# Fitting an antibody to a mixed polar surface on HypBA2

How do you grip a protein surface where charged and amide side chains sit among small hydrophobic patches? Covering the patches sheds water favorably, but each polar group buried along the way needs a new partner. That is the problem posed by this site, made of strands and loops, on the beta-L-arabinobiosidase HypBA2 of Bifidobacterium longum.

Target sequence: TNVDSASKSTTNVAKDADVTGTTYAEKDTNYPAKNAVDGKTVMESFWGTKGSENKTDTLNIKFKDGKQKIDDIRLYFYQSSSSQTISGYAEPANYKLEYQKDDGTWAPIADQVRTPNYAGANYNRIQFTPVETTTIRVTFTPQAGMAVGVKEIEAYNT

Starting antibody Fv: VH: QVQLVQSGAEVKKPGASVKVSCKAFGYTFTGHGLHWVRQAPGQGLEWVGWINPNSGNTNYAQKFQGRVTMTRDTSISTAYMELSRLRSDDTAVYYCARVRWGYDAFDIWGQGTMVTVSS VL: DIQMTQSPSSVSASVGDRVTIACRASESISSYLNWYQQRPGKAPQLLIYAASRLQSGVPSRFSGSGSGTDFTLTINSLQPEDFATYYCQQSWYYPWTFGGGTKLEIK

The two are predicted to dock like this:
């Protein structure tokens, strides 16, 4: 149908979300968690985990408008390149995508189709059977010797 | 139909190496992670490591680091696990298993390959 | 490494019984807990993923519950084909680790 090709203008419900509960947000004032939900995907505006002693770090996204139906998440990673100003960042070795159920517990988002199916260096699109939730979280396992930078996470109902 | 078919049983002496193959059928080989799990006779299951068949990237359990190498040949949809400097406690059935990203469970298993290490 | 403690190690039961198997993780694994059935001489087969979701083709008498560190597999109205060894497994953090197994035997 026309709906699939026309749904690209759907509202990003993660923009300006409450990121309280993010595991490393308060320790790095230069790359705070709010940068992952500020709507900027092409600038050095990212949530960064460099300096974290955690084995994994979790980005927590509580939607500003309460419970939302979503089926499409987009995840943009910062990757250090030839730039010498911001070093030590690469896409995660793995990421786990979860939603919060009504009883407050967390469940994996099942039936995911990832493009690419591994963590891509920049853009990642994750489509799934719709869930209704107030909150999502993503838990990142970094590559050995690297940190994770998330330029943006977006969530849509497409 | 989706299946993983492994190479046949092996008998080896201590100090030797073994290379087990795992051929995928009925699905896009590069679209899923491929893991190796072993089971010693009468014992439980032990994760050895995995390979991303698309990139070739690997991750091994620390216990096997330095002795295991996982590779793949995408042109024939086949993964390989090579274990070197074998010792008698490496005697086990070695399974390959497919993971679907997202729920991270082993949804398809090979039939297993018995590797016996005896002097 | 995340240690998975499974209990009991064996259980004897009759056809028709309800059986419960427990699995405990040494640290939170959220809901990344899977259950496998292994019949003698066969490869393991996936029963339950994401703690409570039933794999396609698995009978509804199997159910899973739990989150965090404490998980349960329940088999209602045990059938002859259910006599096997059951393993829990966490997929939260590498290395992925298995419980020690529960051998379910006919009484």
């Amino acid at each position: 149908t026309n709906v699939d090709s026309a749904s690209k203008s759907t509202t990003n419900v993660a923009k300006d979300a409450d990121v309280t509960g993010t595991t490393y947000a308060e320790k790095d004032t230069n790359y705070p968690a709010k940068n992952a939900v500020d709507g900027k995907t092409v600038m050095e505006s990212f949530w960064g985990t460099k300096g974290s002693e955690n084995k994994t770090d979790t980005l927590n996204i509580k939607f500003k408008d309460g419970k939302q139906k979503i089926d499409d998440i987009r995840l943009y990673f910062y990757q250090s390149s030839s730039s010498q100003t911001i070093s030590g960042y690469a896409e995660p070795a793995n990421y786990k995508l979860e939603y919060q159920k009504d009883d407050g517990t967390w469940a994996p988002i099942a039936d995911q189709v990832r493009t690419p199916n591994y963590a891509g260096a920049n853009y990642n699109r994750i489509q799934f059977t719709p869930v209704e939730t107030t909150t999502i979280r993503v838990t990142f396992t970094p590559q050995a010797g690297m940190a994770v930078g998330v330029k943006e996470i977006e969530a849509y109902n497409t | 139909q989706v299946q993983l078919v492994q190479s046949g049983a092996e008998v080896k002496k201590p100090g030797a190496s073994v290379k087990v193959s795992c051929k995928a059928f009925g699905y896009t080989f590069t679209g899923h992670g491929l893991h190796w799990v072993r089971q010693a006779p009468g014992q439980g299951l032990e994760w050895v490591g995995w390979i991303n068949p698309n990139s070739g990237n690997t991750n091994y359990a620390q216990k096997f680091q330095g002795r295991v190498t996982m590779t793949r040949d995408t042109s024939i949809s086949t993964a390989y696990m090579e274990l070197s400097r074998l010792r008698s406690d490496d005697t086990a059935v070695y399974y390959c298993a497919r993971v679907r990203w997202g729920y991270d469970a082993f949804d398809i298993w090979g039939q297993g390959t018995m590797v016996t290490v005896s002097s | 490494d995340i240690q998975m403690t499974q209990s009991p190690s064996s259980v004897s039961a009759s056809v028709g019984d309800r059986v419960t198997i427990a699995c405990r993780a040494s640290e939170s694994i959220s809901s990344y807990l899977n259950w496998y059935q292994q019949r003698p001489g066969k490869a393991p087969q996936l029963l339950i993923y994401a703690a409570s979701r039933l794999q396609s083709g698995v009978p509804s008498r199997f159910s899973g519950s739990g989150s965090g560190t404490d998980f349960t597999l329940t088999i209602n109205s045990l059938q002859p084909e259910d006599f096997a060894t059951y393993y829990c497994q966490q997929s939260w953090y590498y290395p992925w680790t298995f419980g020690g197994g529960t051998k379910l035997e006919i009484k």

All structures and binding effects here are inferred by computation, not observed. H: and L: mark the antibody's heavy and light chains, and residues without a prefix belong to the target. Numbering is sequential along each chain, not an antibody scheme. Each round makes replacements in the template, the best design so far, and is judged against it.

## The light chain over the strands

Problem: What happens when round 1 combines H:N52L, H:W101L, L:A50K and L:W92R?

Solution: The modelled interaction gets far weaker, and the antibody docks differently. L:W92, in CDR-L3, lies against K96 and T139, whereas the arginine hydrogen-bonds to S87. H:L101 loses the tryptophan's contact with N117, L:K50 leaves P108, and H:L52 moves to M146. Removing two large rings may undermine the original fit, though no single replacement can be blamed.

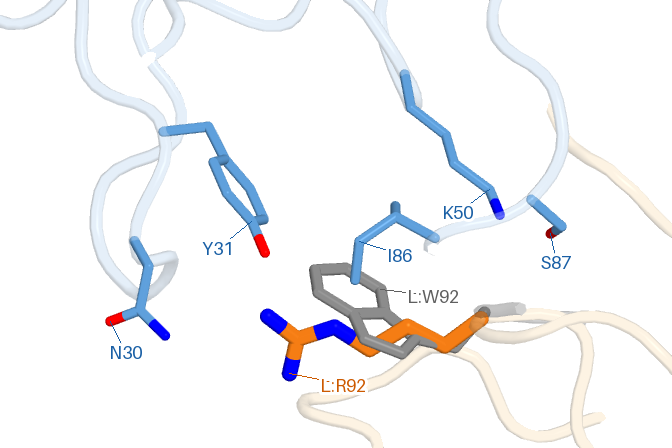
L:W92R near target I86 and S87, with the old binder overlaid on the new pose, the old side chain gray, the new one orange and target residues blue. These views use one predicted model apiece and draw its polar contacts as dashes; some don't hold up in repeat predictions, and the text doesn't count them.

Problem: How do L:S30L, L:R53Y, L:S91K and L:W92N fare in round 2?

Solution: Again the modelled interaction is far weaker. The original residues hydrogen-bond to E98 and K96 and cover A110 and T139. Leucine cannot reproduce the hydroxyl bond from L:S30 to E98, but the variant's placement is too uncertain for its contacts to be read.

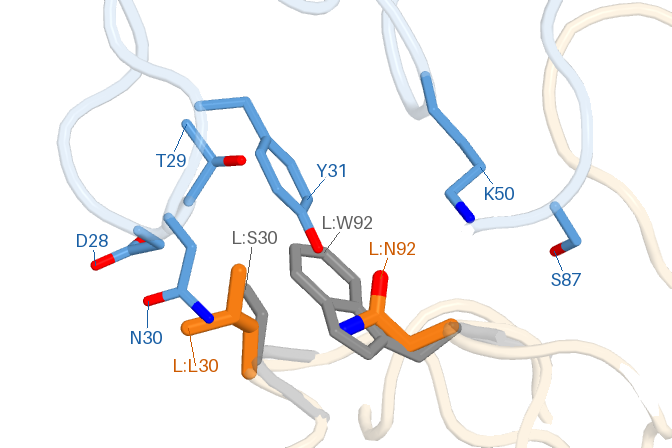
L:W92N and L:S30L near target N30, Y31 and S87, with the old binder overlaid on the new pose.

## Around the A93 strand and CDR-H2

Problem: Round 3 adds a single methyl group to CDR-H1 with H:G33A. Does it matter?

Solution: The modelled interaction is about the same, so the starting design remains the template. Neither residue holds a steady target contact, although H:Y103 now rests against D111.

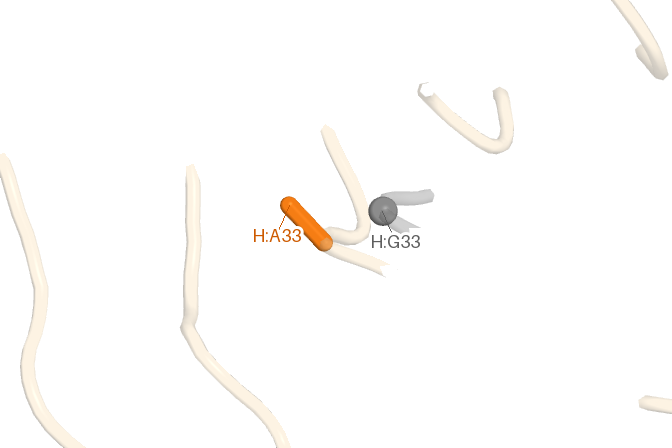
H:G33A, with no target residue close enough to draw.

Problem: What if round 4 joins H:G33A with H:N57D, L:Y93T and L:W96Y?

Solution: The modelled interaction gets stronger, and all four enter the template. In CDR-L3, threonine only grazes K55 and T56, where tyrosine was packed, and L:Y96 brushes N94 and K96. Elsewhere, H:W50 settles on A93, while H:Y103 meets P108 and bonds to the I109 backbone. These indirect gains may outweigh two apparent costs: H:D57 sits near the similarly negative E91, and H:D104 loses its salt bridge to K96.

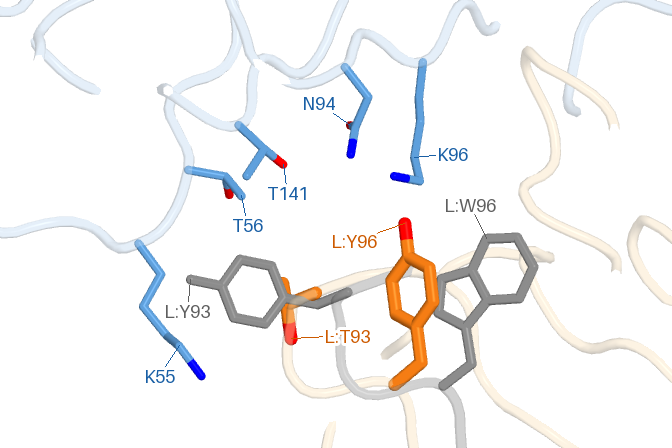
L:Y93T and L:W96Y with target K55, T56, N94 and K96.

Problem: Where do H:D57N, H:R100Y and L:S28E lead in round 5?

Solution: The modelled interaction hardly changes, and the template stays. Neutral H:N57 removes the charge beside E91 and hydrogen-bonds to Q143, without evident net benefit. The other two positions have no lasting target contact before or after.

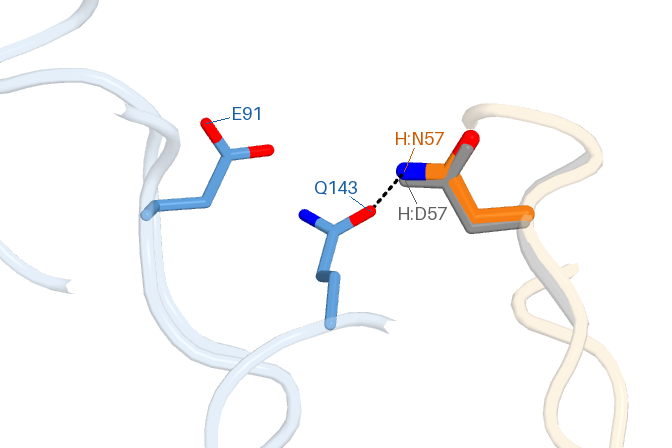
H:D57N with target E91 and Q143.

Problem: Round 6 tries H:D57N and H:R100Y with H:N59I. What follows?

Solution: The modelled interaction stays level, so nothing is kept. The Q143 bond appears again and L:W92 reaches E98, but the new isoleucine only skims A93, probably burying little surface.

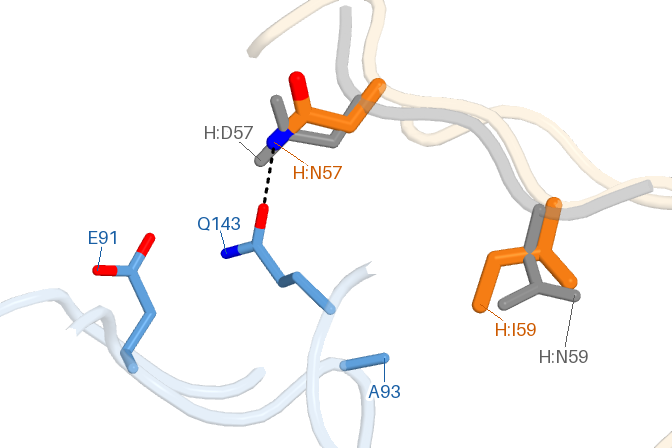
H:D57N and H:N59I with target E91, A93 and Q143.

Problem: And what of H:D57N and H:R100Y with H:N52Y, in round 7?

Solution: This set makes the modelled interaction weaker and is dropped. H:Y52 presses on Y118, which the asparagine only brushed, but H:N54 loses its own packing there. H:N57 misses Q143, though H:D104 regains K96. Since the other two replacements are tolerated in rounds 5 and 6, the tyrosine is the likely culprit, perhaps by crowding CDR-H2.

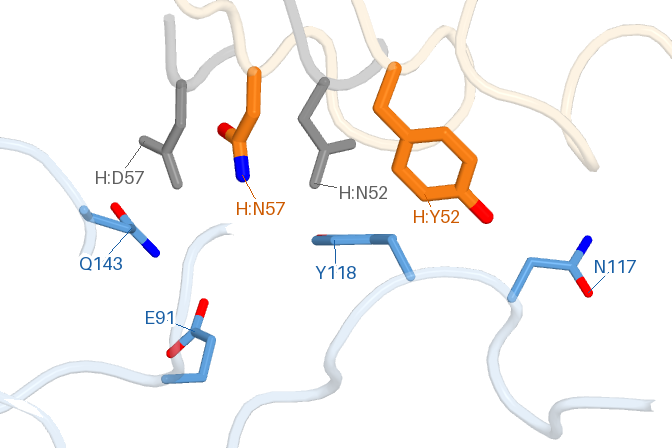
H:D57N and H:N52Y with target E91, Y118 and Q143.

## From P108 to Y118

Problem: What comes of H:H32Y, H:D57N, H:V99I, H:R100W and H:W101H in round 8?

Solution: The modelled interaction gets slightly stronger, and this becomes the template. H:Y32 lies against N117, which histidine scarcely reached. In CDR-H3, H:H101 keeps the tryptophan's contacts with N117 and Y118, while H:I99 and H:W100 make no steady ones. H:N57 bonds to Q143, H:Y103 bonds to the Q112 backbone, and H:D104 pairs with K96, although L:D1 loses a salt bridge to K55. The credit belongs to the set.

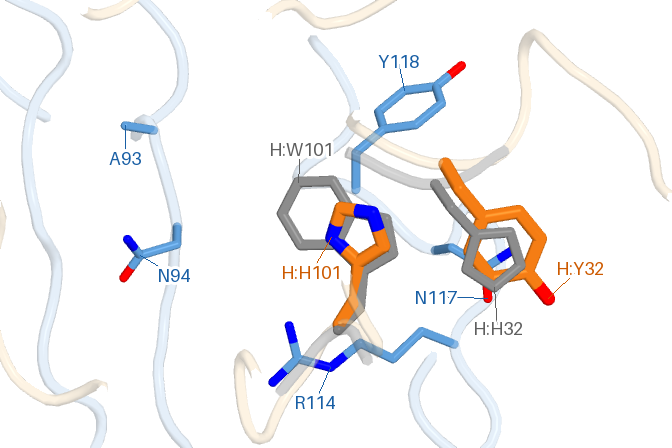
H:W101H and H:H32Y with target R114, N117 and Y118.

Problem: Round 9 enlarges two small residues with H:A33W and H:G102A. What is the effect?

Solution: There is little change in the modelled interaction, and neither is kept. The tryptophan reaches A93 and Y118, alanine fits more closely than glycine against Q112 and R114, and H:H101 gains a backbone bond to R114. These added contacts do not explain the flat result.

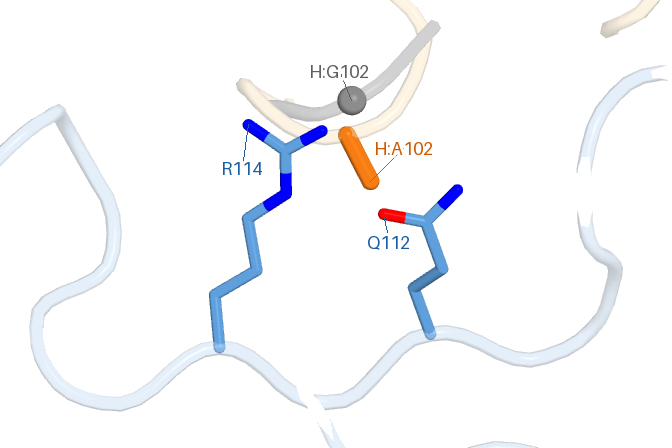
H:G102A with target Q112 and R114.

Problem: How does round 10 turn out, with H:G31S, H:A33F and L:R53W?

Solution: A slightly stronger modelled interaction carries all three into the template. In CDR-L2, L:W53 trades arginine's salt bridge with D111 for broader coverage across P108, I109 and A110. H:F33 meets Y118, while H:S31 gives up glycine's backbone bond to N117. Rings on these largely nonpolar patches plausibly repay the lost polar bonds.

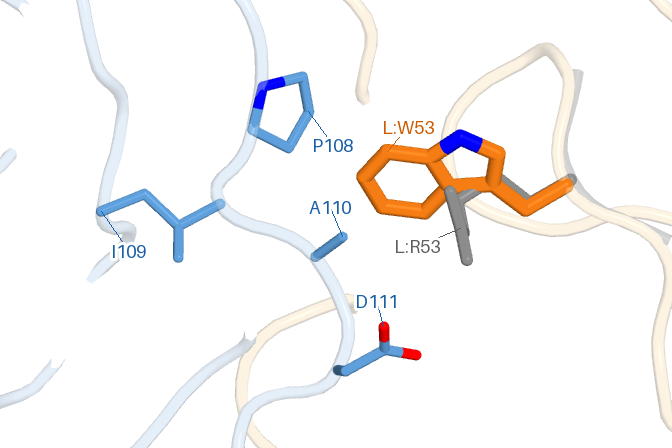
L:R53W with target P108, I109, A110 and D111.

Problem: What do H:I99M, H:G102A and L:W53R do in round 11?

Solution: The modelled interaction gets far weaker, so the template stands. Arginine recovers D111 but surrenders the tryptophan's packing. H:A102 meets Q112 and R114, and H:M99 edges up to N117. Despite some gains elsewhere, H:W50 leaves A93, H:N57 loses Q143, and L:W92 loses its backbone bond to K96. Such scattered losses suggest a shift across the interface.

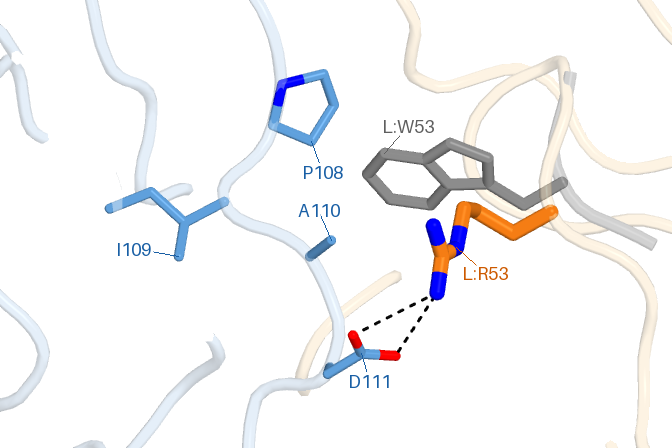
L:W53R with target P108 through D111.

## Neighbors of E98, N117 and Q112

Problem: Round 12 introduces H:T30F and L:Y32W. How does the interface respond?

Solution: The modelled interaction is essentially unchanged, and the template stays. L:W32 covers K96, E98 and P108 as tyrosine does, adding a hydrogen bond to E98. H:F30 keeps the backbone bond to Y118. Possibly offsetting the gain, H:N54 loses its bond to Y118 and L:W53 slips off I109.

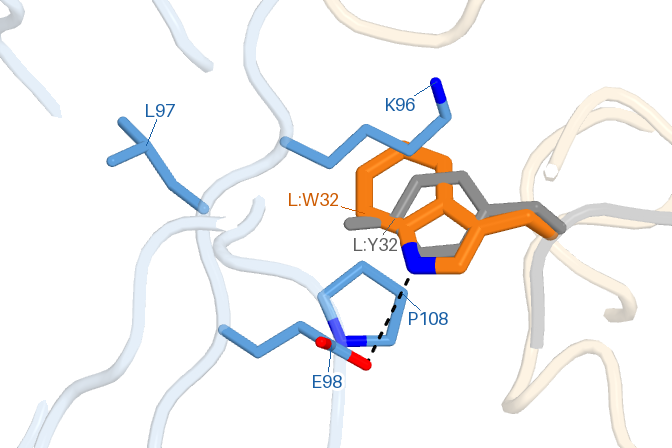
L:Y32W with target K96, E98 and P108.

Problem: What does H:Y32Q do alone in round 13?

Solution: It leaves the modelled interaction about where it was and is not adopted. Glutamine also lies against N117, suggesting that this contact does not require a ring. L:W53 again loses I109.

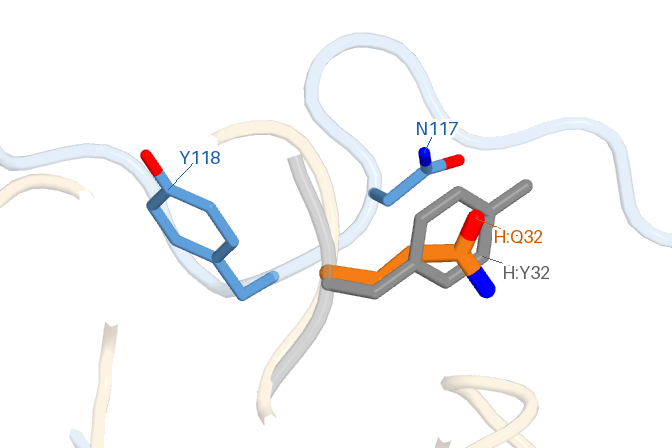
H:Y32Q with target N117 and Y118.

Problem: How do H:N52H, H:S55R and H:G102A perform in round 14?

Solution: The modelled interaction holds steady, and none is retained. Unlike serine, H:R55 reaches the target, bonding to Q79 and pairing with E91. H:H52 rests on Y118, and H:A102 on Q112 and R114. Losing the L:W53 contact with I109 and the L:W92 bond to K96 may cancel these gains.

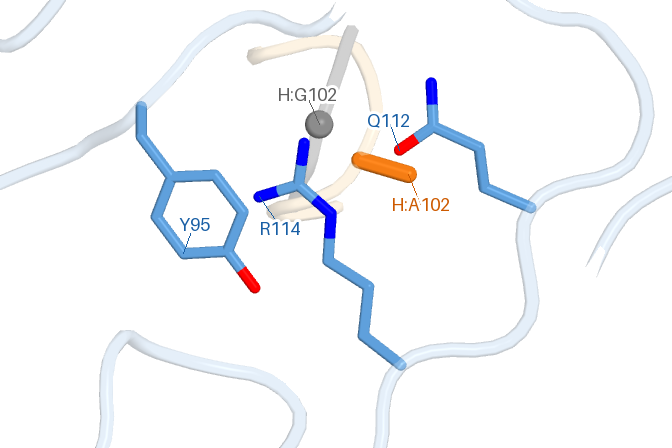
H:G102A with target Y95, Q112 and R114.

Problem: What results from H:S31G, H:G102A and L:W53R in round 15?

Solution: The modelled interaction is much the same, leaving the template in place. H:G31 restores its backbone bond to N117, H:A102 meets Q112, and L:R53 swaps packing for the D111 salt bridge. Round 11 shares those last two replacements, so either H:M99 is harmful there or H:G31 compensates here.

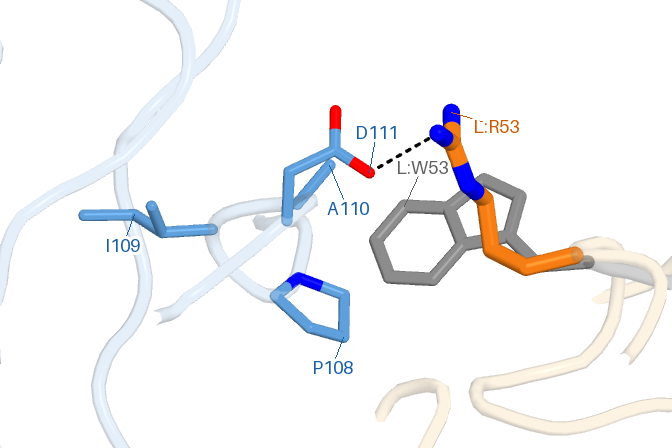
L:W53R beside target P108, I109, A110 and D111.

## The whole interface

The best design comes from round 10, and its modelled interaction is far stronger than the starting antibody's, with a confidently predicted interface. It carries H:G31S, H:H32Y, H:G33F, H:V99I, H:R100W, H:W101H, L:R53W, L:Y93T and L:W96Y.

Final sequence: VH: QVQLVQSGAEVKKPGASVKVSCKAFGYTFTSYFLHWVRQAPGQGLEWVGWINPNSGNTNYAQKFQGRVTMTRDTSISTAYMELSRLRSDDTAVYYCARIWHGYDAFDIWGQGTMVTVSS VL: DIQMTQSPSSVSASVGDRVTIACRASESISSYLNWYQQRPGKAPQLLIYAASWLQSGVPSRFSGSGSGTDFTLTINSLQPEDFATYYCQQSWTYPYTFGGGTKLEIK

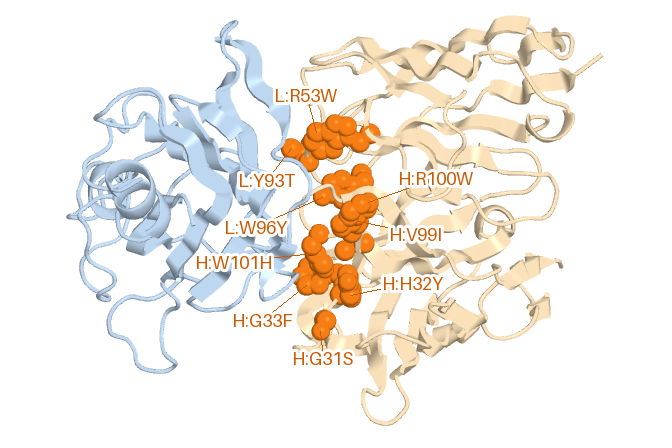
The final complex, with the target pale blue, the binder pale orange and side chains that differ from the start as orange spheres.

The predictions favor broad side chains on the target's small patches, surrounded by neutral hydrogen-bonding groups. On the strands, that means aromatic L:Y32 and L:W92 over K96, L:Y94 on T141 and H:W50 on A93, with L:S30 bonding to E98 and the L:S91 backbone to K96. L:W53 covers P108 to A110, though arginine can serve in some combinations, and H:Y103 bonds to the adjoining backbone.

Around N117 and Y118, the favored arrangement has rings at H:F33 and H:H101, a hydrogen bond from H:N54, and either H:Y32 or a glutamine in its place. The amide of H:N57 partners Q143.

The predictions disfavor the combinations that replace L:W92 with a polar residue or introduce H:Y52 or H:M99, though none of these is tested alone. Extra contacts often bring no predicted gain, so judge each replacement by what its neighbors lose as well as by what it touches.